Designing a minibinder against a Eubacteriales carrier domain

The binder covers a mostly helical surface of the target, a carrier domain-containing protein from Eubacteriales, where a hydrophobic patch lies beside several acidic side chains. Nothing described here has been made or tested in a laboratory, so all structures and outcomes are predictions.

Target sequence: MDIRLSIMKVLDEMGIYTTDINLKEDIDLTKYIADSIMFISFVVDLEEKLKIEIPDELLQVKNIVSLNGFANSIELLIK

Starting binder, 69 residues: SDAEALSEILLQIFFELRRSKRGDVEVILEMLDALEEQIEKLSDPEVGDYRQKVIDKLRRRIERRLRRR

Folding the sequences together gives this model.
């Protein structure tokens, strides 16, 4: 399962404008998840798509400034 | 703003729900009910609707937890 693609699909399903995102480069997700309410929606939808519960430690702004870093952390949870 | 304050309260409720293991969901549901009443007072219906959609997501998550019992 490609976690980065799942994240992008969740953003798209939320109606977030993502047409200029290039997955060959690392992405700062805080540029797209701009406030608390969008953050809640993102986490809920992502957990449902991946069928996991993301630890609260990872649900900090510092952990989503890097798409690659965030996706890596989730991959380690799933194994 | 009132909308921002309600969003911060909703964020607090979101993390409370995640820490809640079992019998605390009734308190969470009461908090969501109170928040819905405050959201109805917001002057911008689009701002209120979006927050209501997020509340609805949290209610569905609670319902799924309760059904597993």
């Amino acid at each position: 399962m490609d976690i980065r693609l799942s994240i992008m699909k969740v953003l798209d399903e939320m109606g977030i404008y993502t047409t200029d995102i290039n997955l060959k480069e690392d992405i700062d997700l805080t540029k797209y998840i701009a406030d608390s309410i969008m953050f809640i929606s993102f986490v809920v939808d992502l957990e449902e798509k991946l069928k996991i519960e993301i630890p609260d430690e990872l649900l900090q702004v510092k952990n989503i400034v890097s798409l690659n870093g965030f996706a890596n952390s989730i991959e380690l949870l799933i194994k | 703003s009132d909308a921002e304050a309600l969003s911060e309260i909703l964020l607090q409720i979101f993390f409370e729900l995640r820490r809640s293991k079992r019998g605390d969901v009734e308190v969470i549901l009461e908090m969501l009910d109170a928040l819905e009443e405050q959201i109805e007072k917001l002057s911008d219906p689009e701002v209120g609707d979006y927050r209501q959609k997020v509340i609805d997501k949290l209610r569905r998550r609670i319902e799924r937890r309760l059904r597993r019992r």

At the start, binder helix 1 lays L10, L11, F14 and F15 across target I37, I40, V43, V44 and L59, while its R18 pairs with target E47 and D56. Binder helix 3 brings Y50, R51 and V54 against target I37, and its K57, R61 and R64 pair with target D45, E47 and E48, respectively. Every trial mutates the best binder so far, called the parent sequence, and is compared with it.

1. What happens when E8L, F14D and R18H are made together? The variant ranks far worse and is dropped. In the parent sequence, E8 hydrogen-bonds to target S36, F14 rests on target I40, V43 and V44, and R18 forms salt bridges with target E47 and D56. Aspartate would put a charge on a nonpolar surface, and histidine is shorter than arginine and mostly neutral. Either could hurt, but no reliable complex is predicted.

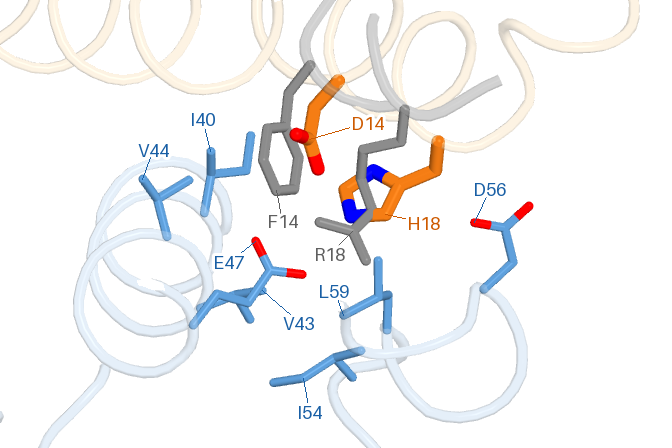
Binder mutations R18H and F14D near target I40, V43, V44, E47 and D56, with old side chains gray, new ones orange and target residues blue. Dashes in these pictures mark polar contacts in a single prediction; the text counts only contacts that most of the models share.

2. How does a binder with L10R, L11F, R18M and R64D fare? It is far inferior by the score and is discarded, with its placement on the target uncertain. The original leucines both touch target I40, and R64 pairs with target E48. Methionine cannot form the salt bridges of R18, and D64 may repel the target's acids, though no single cause can be separated out.

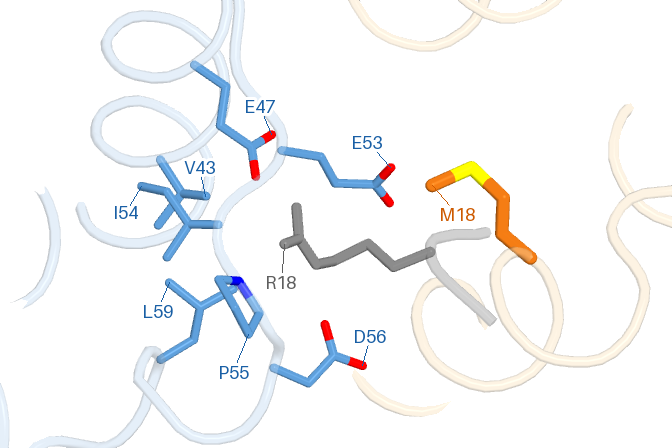
Binder mutation R18M, overlaid on the parent sequence's pose, with target E47, I54, D56 and L59.

3. What does R51K do by itself? It ranks about the same, so the parent sequence stays. Lysine lies against target I37 as arginine does, and binder S7 also meets that residue. This helix 3 position probably uses the hydrocarbon stem that both side chains offer.

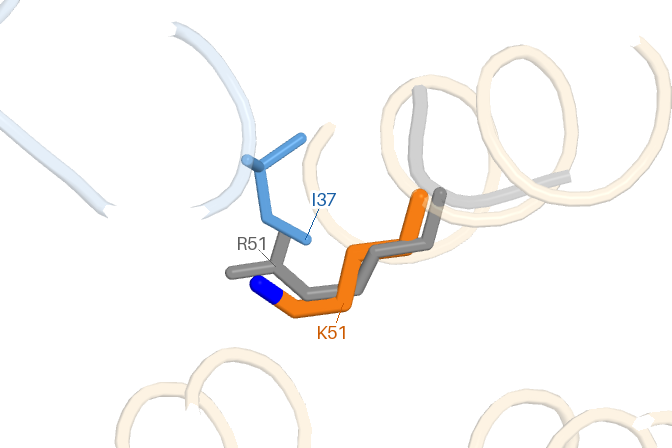
Binder mutation R51K beside target I37.

4. Where do L10F, F14M and L58I leave the design? It ranks far worse, and none of them is kept. Beforehand, L10 touches target I37 and I40, F14 sits amid the hydrophobic patch, and L58 only grazes target I40 and V44. The variant has no dependable docked position. Since all the replacements are nonpolar, shape seems to matter as well as hydrophobicity.

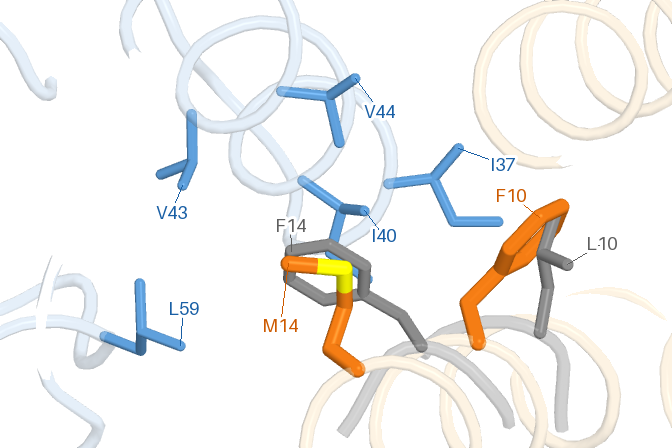
Binder mutations F14M and L10F with target I37, I40, V43, V44 and L59.

5. What is the effect of E8S? The ranking is essentially unchanged, and the parent sequence stands. Serine loses the glutamate's hydrogen bond to target S36 and finds no lasting partner, which suggests that this bond contributes little. Nearby, binder S7 gains contact with target I37 while binder L10 leaves target I40.

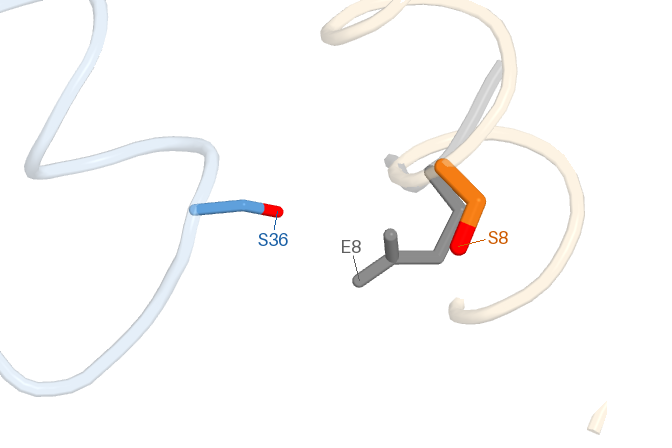
Binder mutation E8S beside target S36.

6. How does the combination of E8H, F14M, R18H and R51I compare? By the score it is far inferior, and it is set aside without a trustworthy model of the complex. It removes the F14 ring from the hydrophobic patch and the R18 charge from target E47 and D56. These are plausible causes, though the mutations facing target S36 and I37 may contribute.

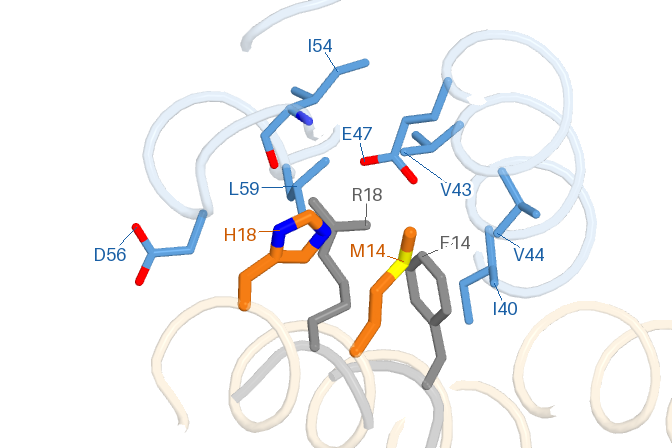
Binder mutations R18H and F14M with target I40, V43, V44, E47 and D56.

7. What comes of L10M alone? It ranks about level with the parent sequence and is not adopted. Methionine keeps the leucine's contact with target I37 but loses target I40, while binder S7 also reaches I37. Position 10 apparently tolerates a flexible nonpolar side chain of similar size.

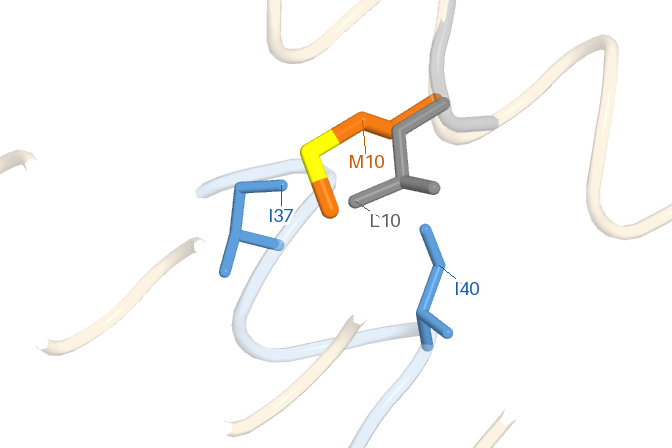
Binder mutation L10M with target I37 and I40.

8. What follows from S7I, L11F, K57Y and R61W? The design ranks far worse and is rejected. In the parent sequence, S7 and L11 lie by target S36, while K57 and R61 flank target V44 and pair with target D45 and E47. The variant cannot be placed reliably. Bulkier side chains on both helices may crowd the interface, and positive charge is lost too.

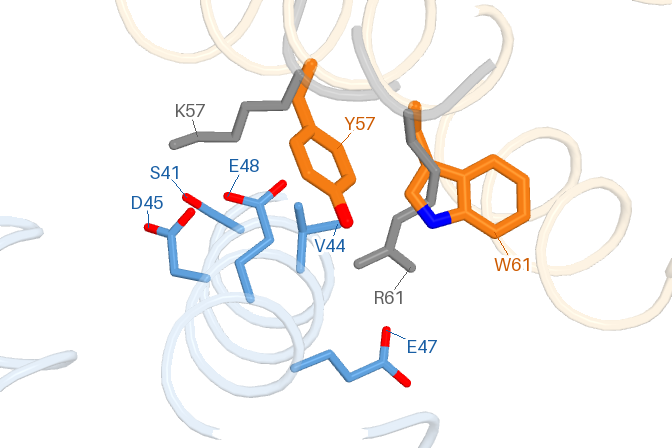
Binder mutations K57Y and R61W, overlaid on the parent sequence's pose, with target S41, V44, D45, E47 and E48.

9. How does the design respond to K57E? This single mutation is far inferior by the score, so lysine stays. K57 lies along target V44 and forms a salt bridge with target D45, whereas the glutamate variant yields no convincing complex. Trading attraction for repulsion beside D45 is the likely reason.

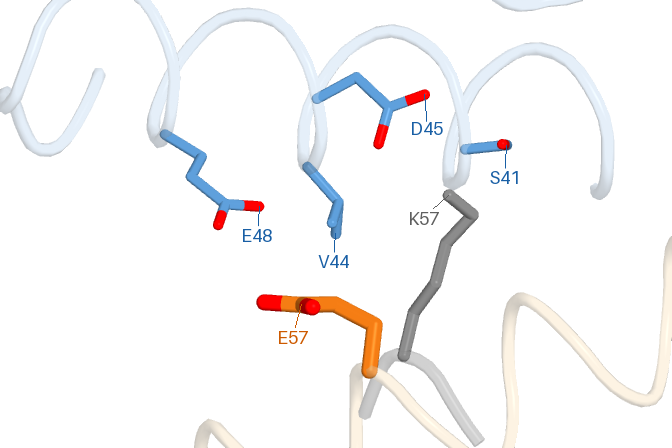
Binder mutation K57E with target S41, V44, D45 and E48.

10. What do E8Q, L11Y, F15Y and R61K do together? They rank worse and are left behind. Y11 retains the contacts with target S36 and I40, but Q8 loses the hydrogen bond to S36. Y15 merely brushes target F39 and L59, where phenylalanine rests on target D56 and L59. K61 still pairs with target E47 but leaves target V44, and binder L10 and R51 also lose contacts. Looser packing overall may explain the decline.

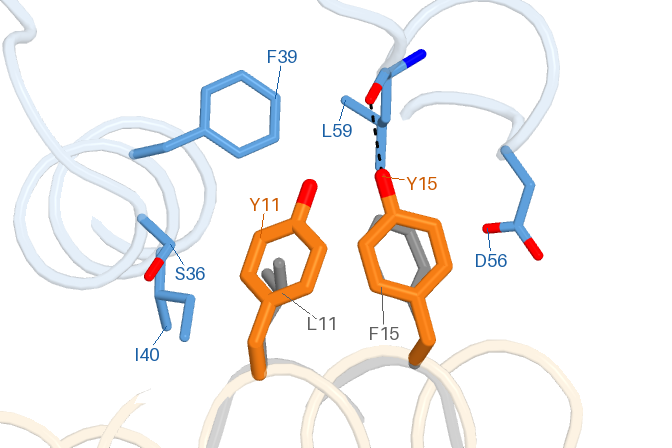
Binder mutations L11Y and F15Y with target S36, F39, I40, D56 and L59.

11. Where does R61V rank? It is superior by the score and becomes the parent sequence. Valine gives up the arginine's salt bridge with target E47 and only skims target V44. Elsewhere, binder Y50 gains packing and a hydrogen bond with target D35, and binder S7 meets target I37. The local contacts do not explain the gain. Perhaps a shorter side chain lets helix 3 settle differently, while E47 still has binder R18 as a partner.

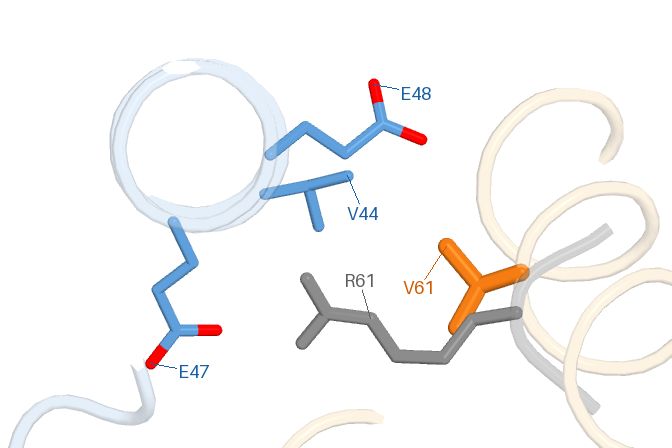
Binder mutation R61V with target V44, E47 and E48.

12. What is the result of L6I, F15W and E30R? The variant ranks better, and all three are carried forward. Tryptophan keeps the contacts with target D56 and L59 and adds target F39, which binder L11 and F14 now touch too. Binder R18 shifts its packing from L59 to D56. Positions 6 and 30 have no persistent target contact before or after, so the larger ring is a plausible contributor, although this trial does not isolate it.

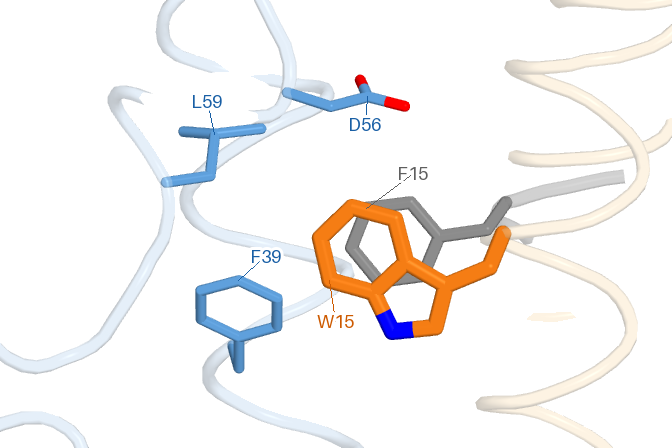
Binder mutation F15W with target F39, D56 and L59.

13. What happens with R51G? It is inferior by the score, and arginine is retained. Glycine has no side chain to lay against target I37, and binder Y50 loses its packing with target D35, although binder L10 gains contact with I37. Given that lysine is tolerated, a long stem seems useful here. Glycine may also make helix 3 less stable.

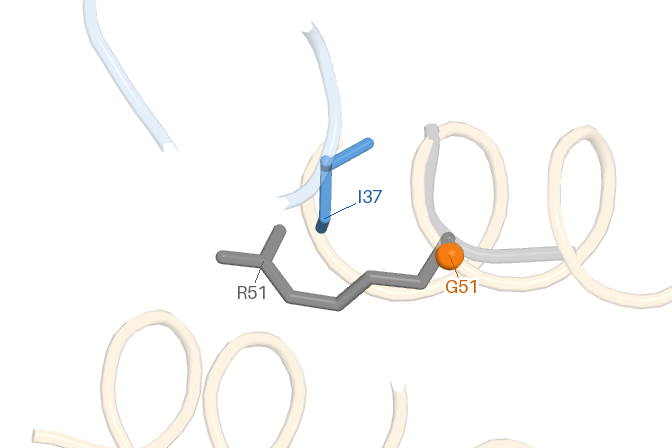
Binder mutation R51G beside target I37.

14. How do S7A, Y50A, K53S and K57R fare as a set? They rank better, and all enter the parent sequence. R57 keeps the lysine's contacts with target S41 and V44 and its salt bridge with target D45, and adds packing against D45. Binder R60 now pairs with target D45 and E48, and binder R64 lies against E48. A7 still touches target I37, A50 loses target D35 and only grazes I37, and position 53 stays off the target. Closer engagement of the acids may outweigh the lost tyrosine, but the credit belongs to the set.

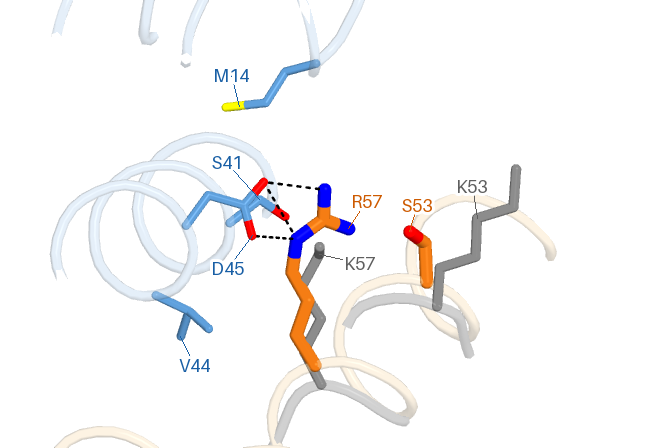
Binder mutations K57R and K53S with target M14, S41, V44 and D45.

15. What do W15F, A34S and R57K bring? The result is inferior by the score, leaving the parent sequence in place. F15 touches the same target residues as tryptophan, position 34 remains outside the interface, and binder F14 gains target V44 and L59. K57 keeps the salt bridge with target D45 but loses the packing, and binder R60 loses its own bridge to D45. This hints that arginine supports the charged network, though the other mutations may matter.

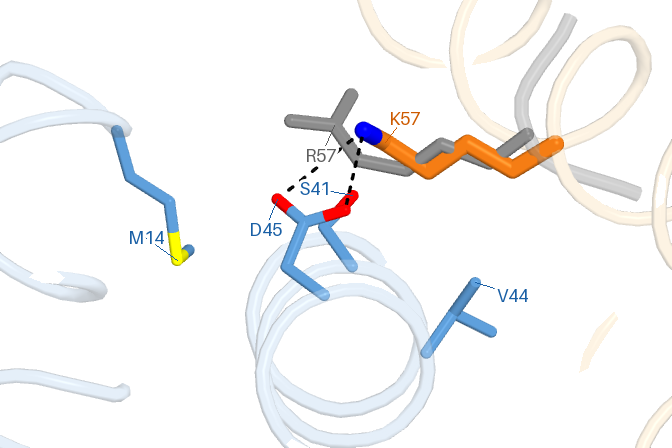
Binder mutation R57K with target M14, S41, V44 and D45.

16. How does a variant with W15F, R51Y and R60G compare? It ranks far worse and is not kept. F15 and Y51 preserve their predecessors' contacts, but G60 loses the salt bridges with target D45 and E48. Binder R57 also loses packing against target S41 and D45, and binder V61 against target V44. Lost charge and a more flexible helix 3 could account for this, although R60G is not tested alone.

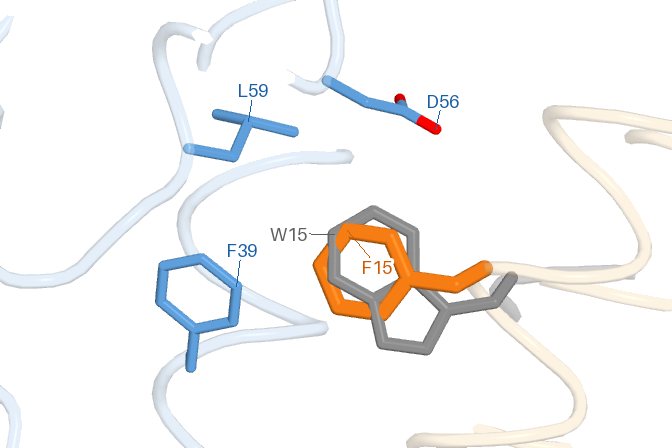
Binder mutation W15F with target F39, D56 and L59.

17. What is the outcome of L11M, F14D and R51E? The variant is far inferior by the score, and the parent sequence holds. The original residues cover target I37, F39, I40 and V43, and no credible complex emerges once they are replaced. The new carboxylates probably suit neither this nonpolar surface nor the acids around it.

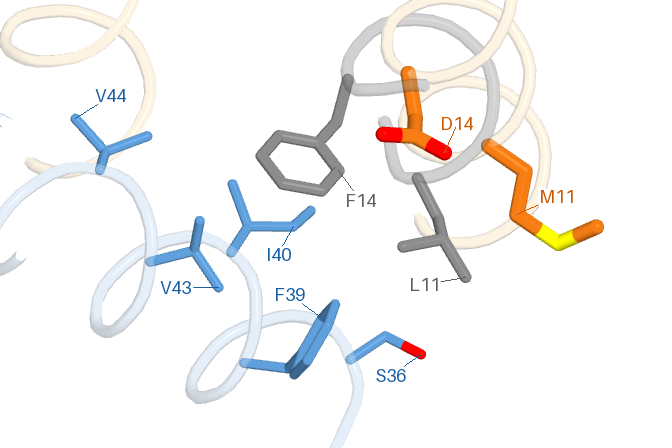
Binder mutations F14D and L11M, overlaid on the parent sequence's pose, with target S36, F39, I40, V43 and V44.

The best design overall comes from trial 14 and carries L6I, S7A, F15W, E30R, Y50A, K53S, K57R and R61V. It ranks far better than the starting binder, and its interface is predicted with confidence.

Final sequence: SDAEAIAEILLQIFWELRRSKRGDVEVILRMLDALEEQIEKLSDPEVGDARQSVIDRLRRVIERRLRRR

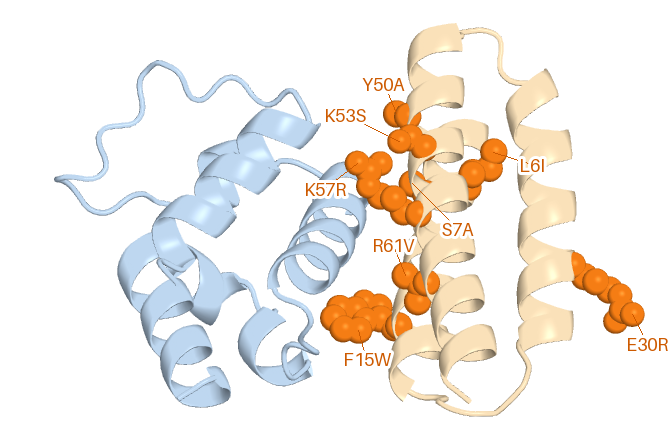
The whole final complex, with the target pale blue, the binder pale orange and side chains that differ from the start as orange spheres.

The predictions favor a binder that covers the target's hydrophobic patch with nonpolar side chains and meets its acids with positive charge. On binder helix 1, that means L11, F14 and W15 over target F39, I40, V43 and L59, with R18 bridging target E47 and D56 and hydrogen-bonding to the backbone of target I54. These positions are only ever mutated in combinations, so their individual preferences are inferred. In the following loop, binder K21 pairs with target E53.

On binder helix 3, the predictions favor arginine or lysine at 51 against target I37, with V54 covering target I37 and I40, and a compact valine at 61 beside target V44. Binder R57, R60 and R64 supply the positive charge facing target D45 and E48. Binder positions 8 and 10 allow some variation. The predictions argue most directly against an acid at binder position 57 and glycine at 51. With less certainty, they also advise against acids facing the hydrophobic patch, replacing binder F14, R18 or R60, and adding several bulky side chains at once.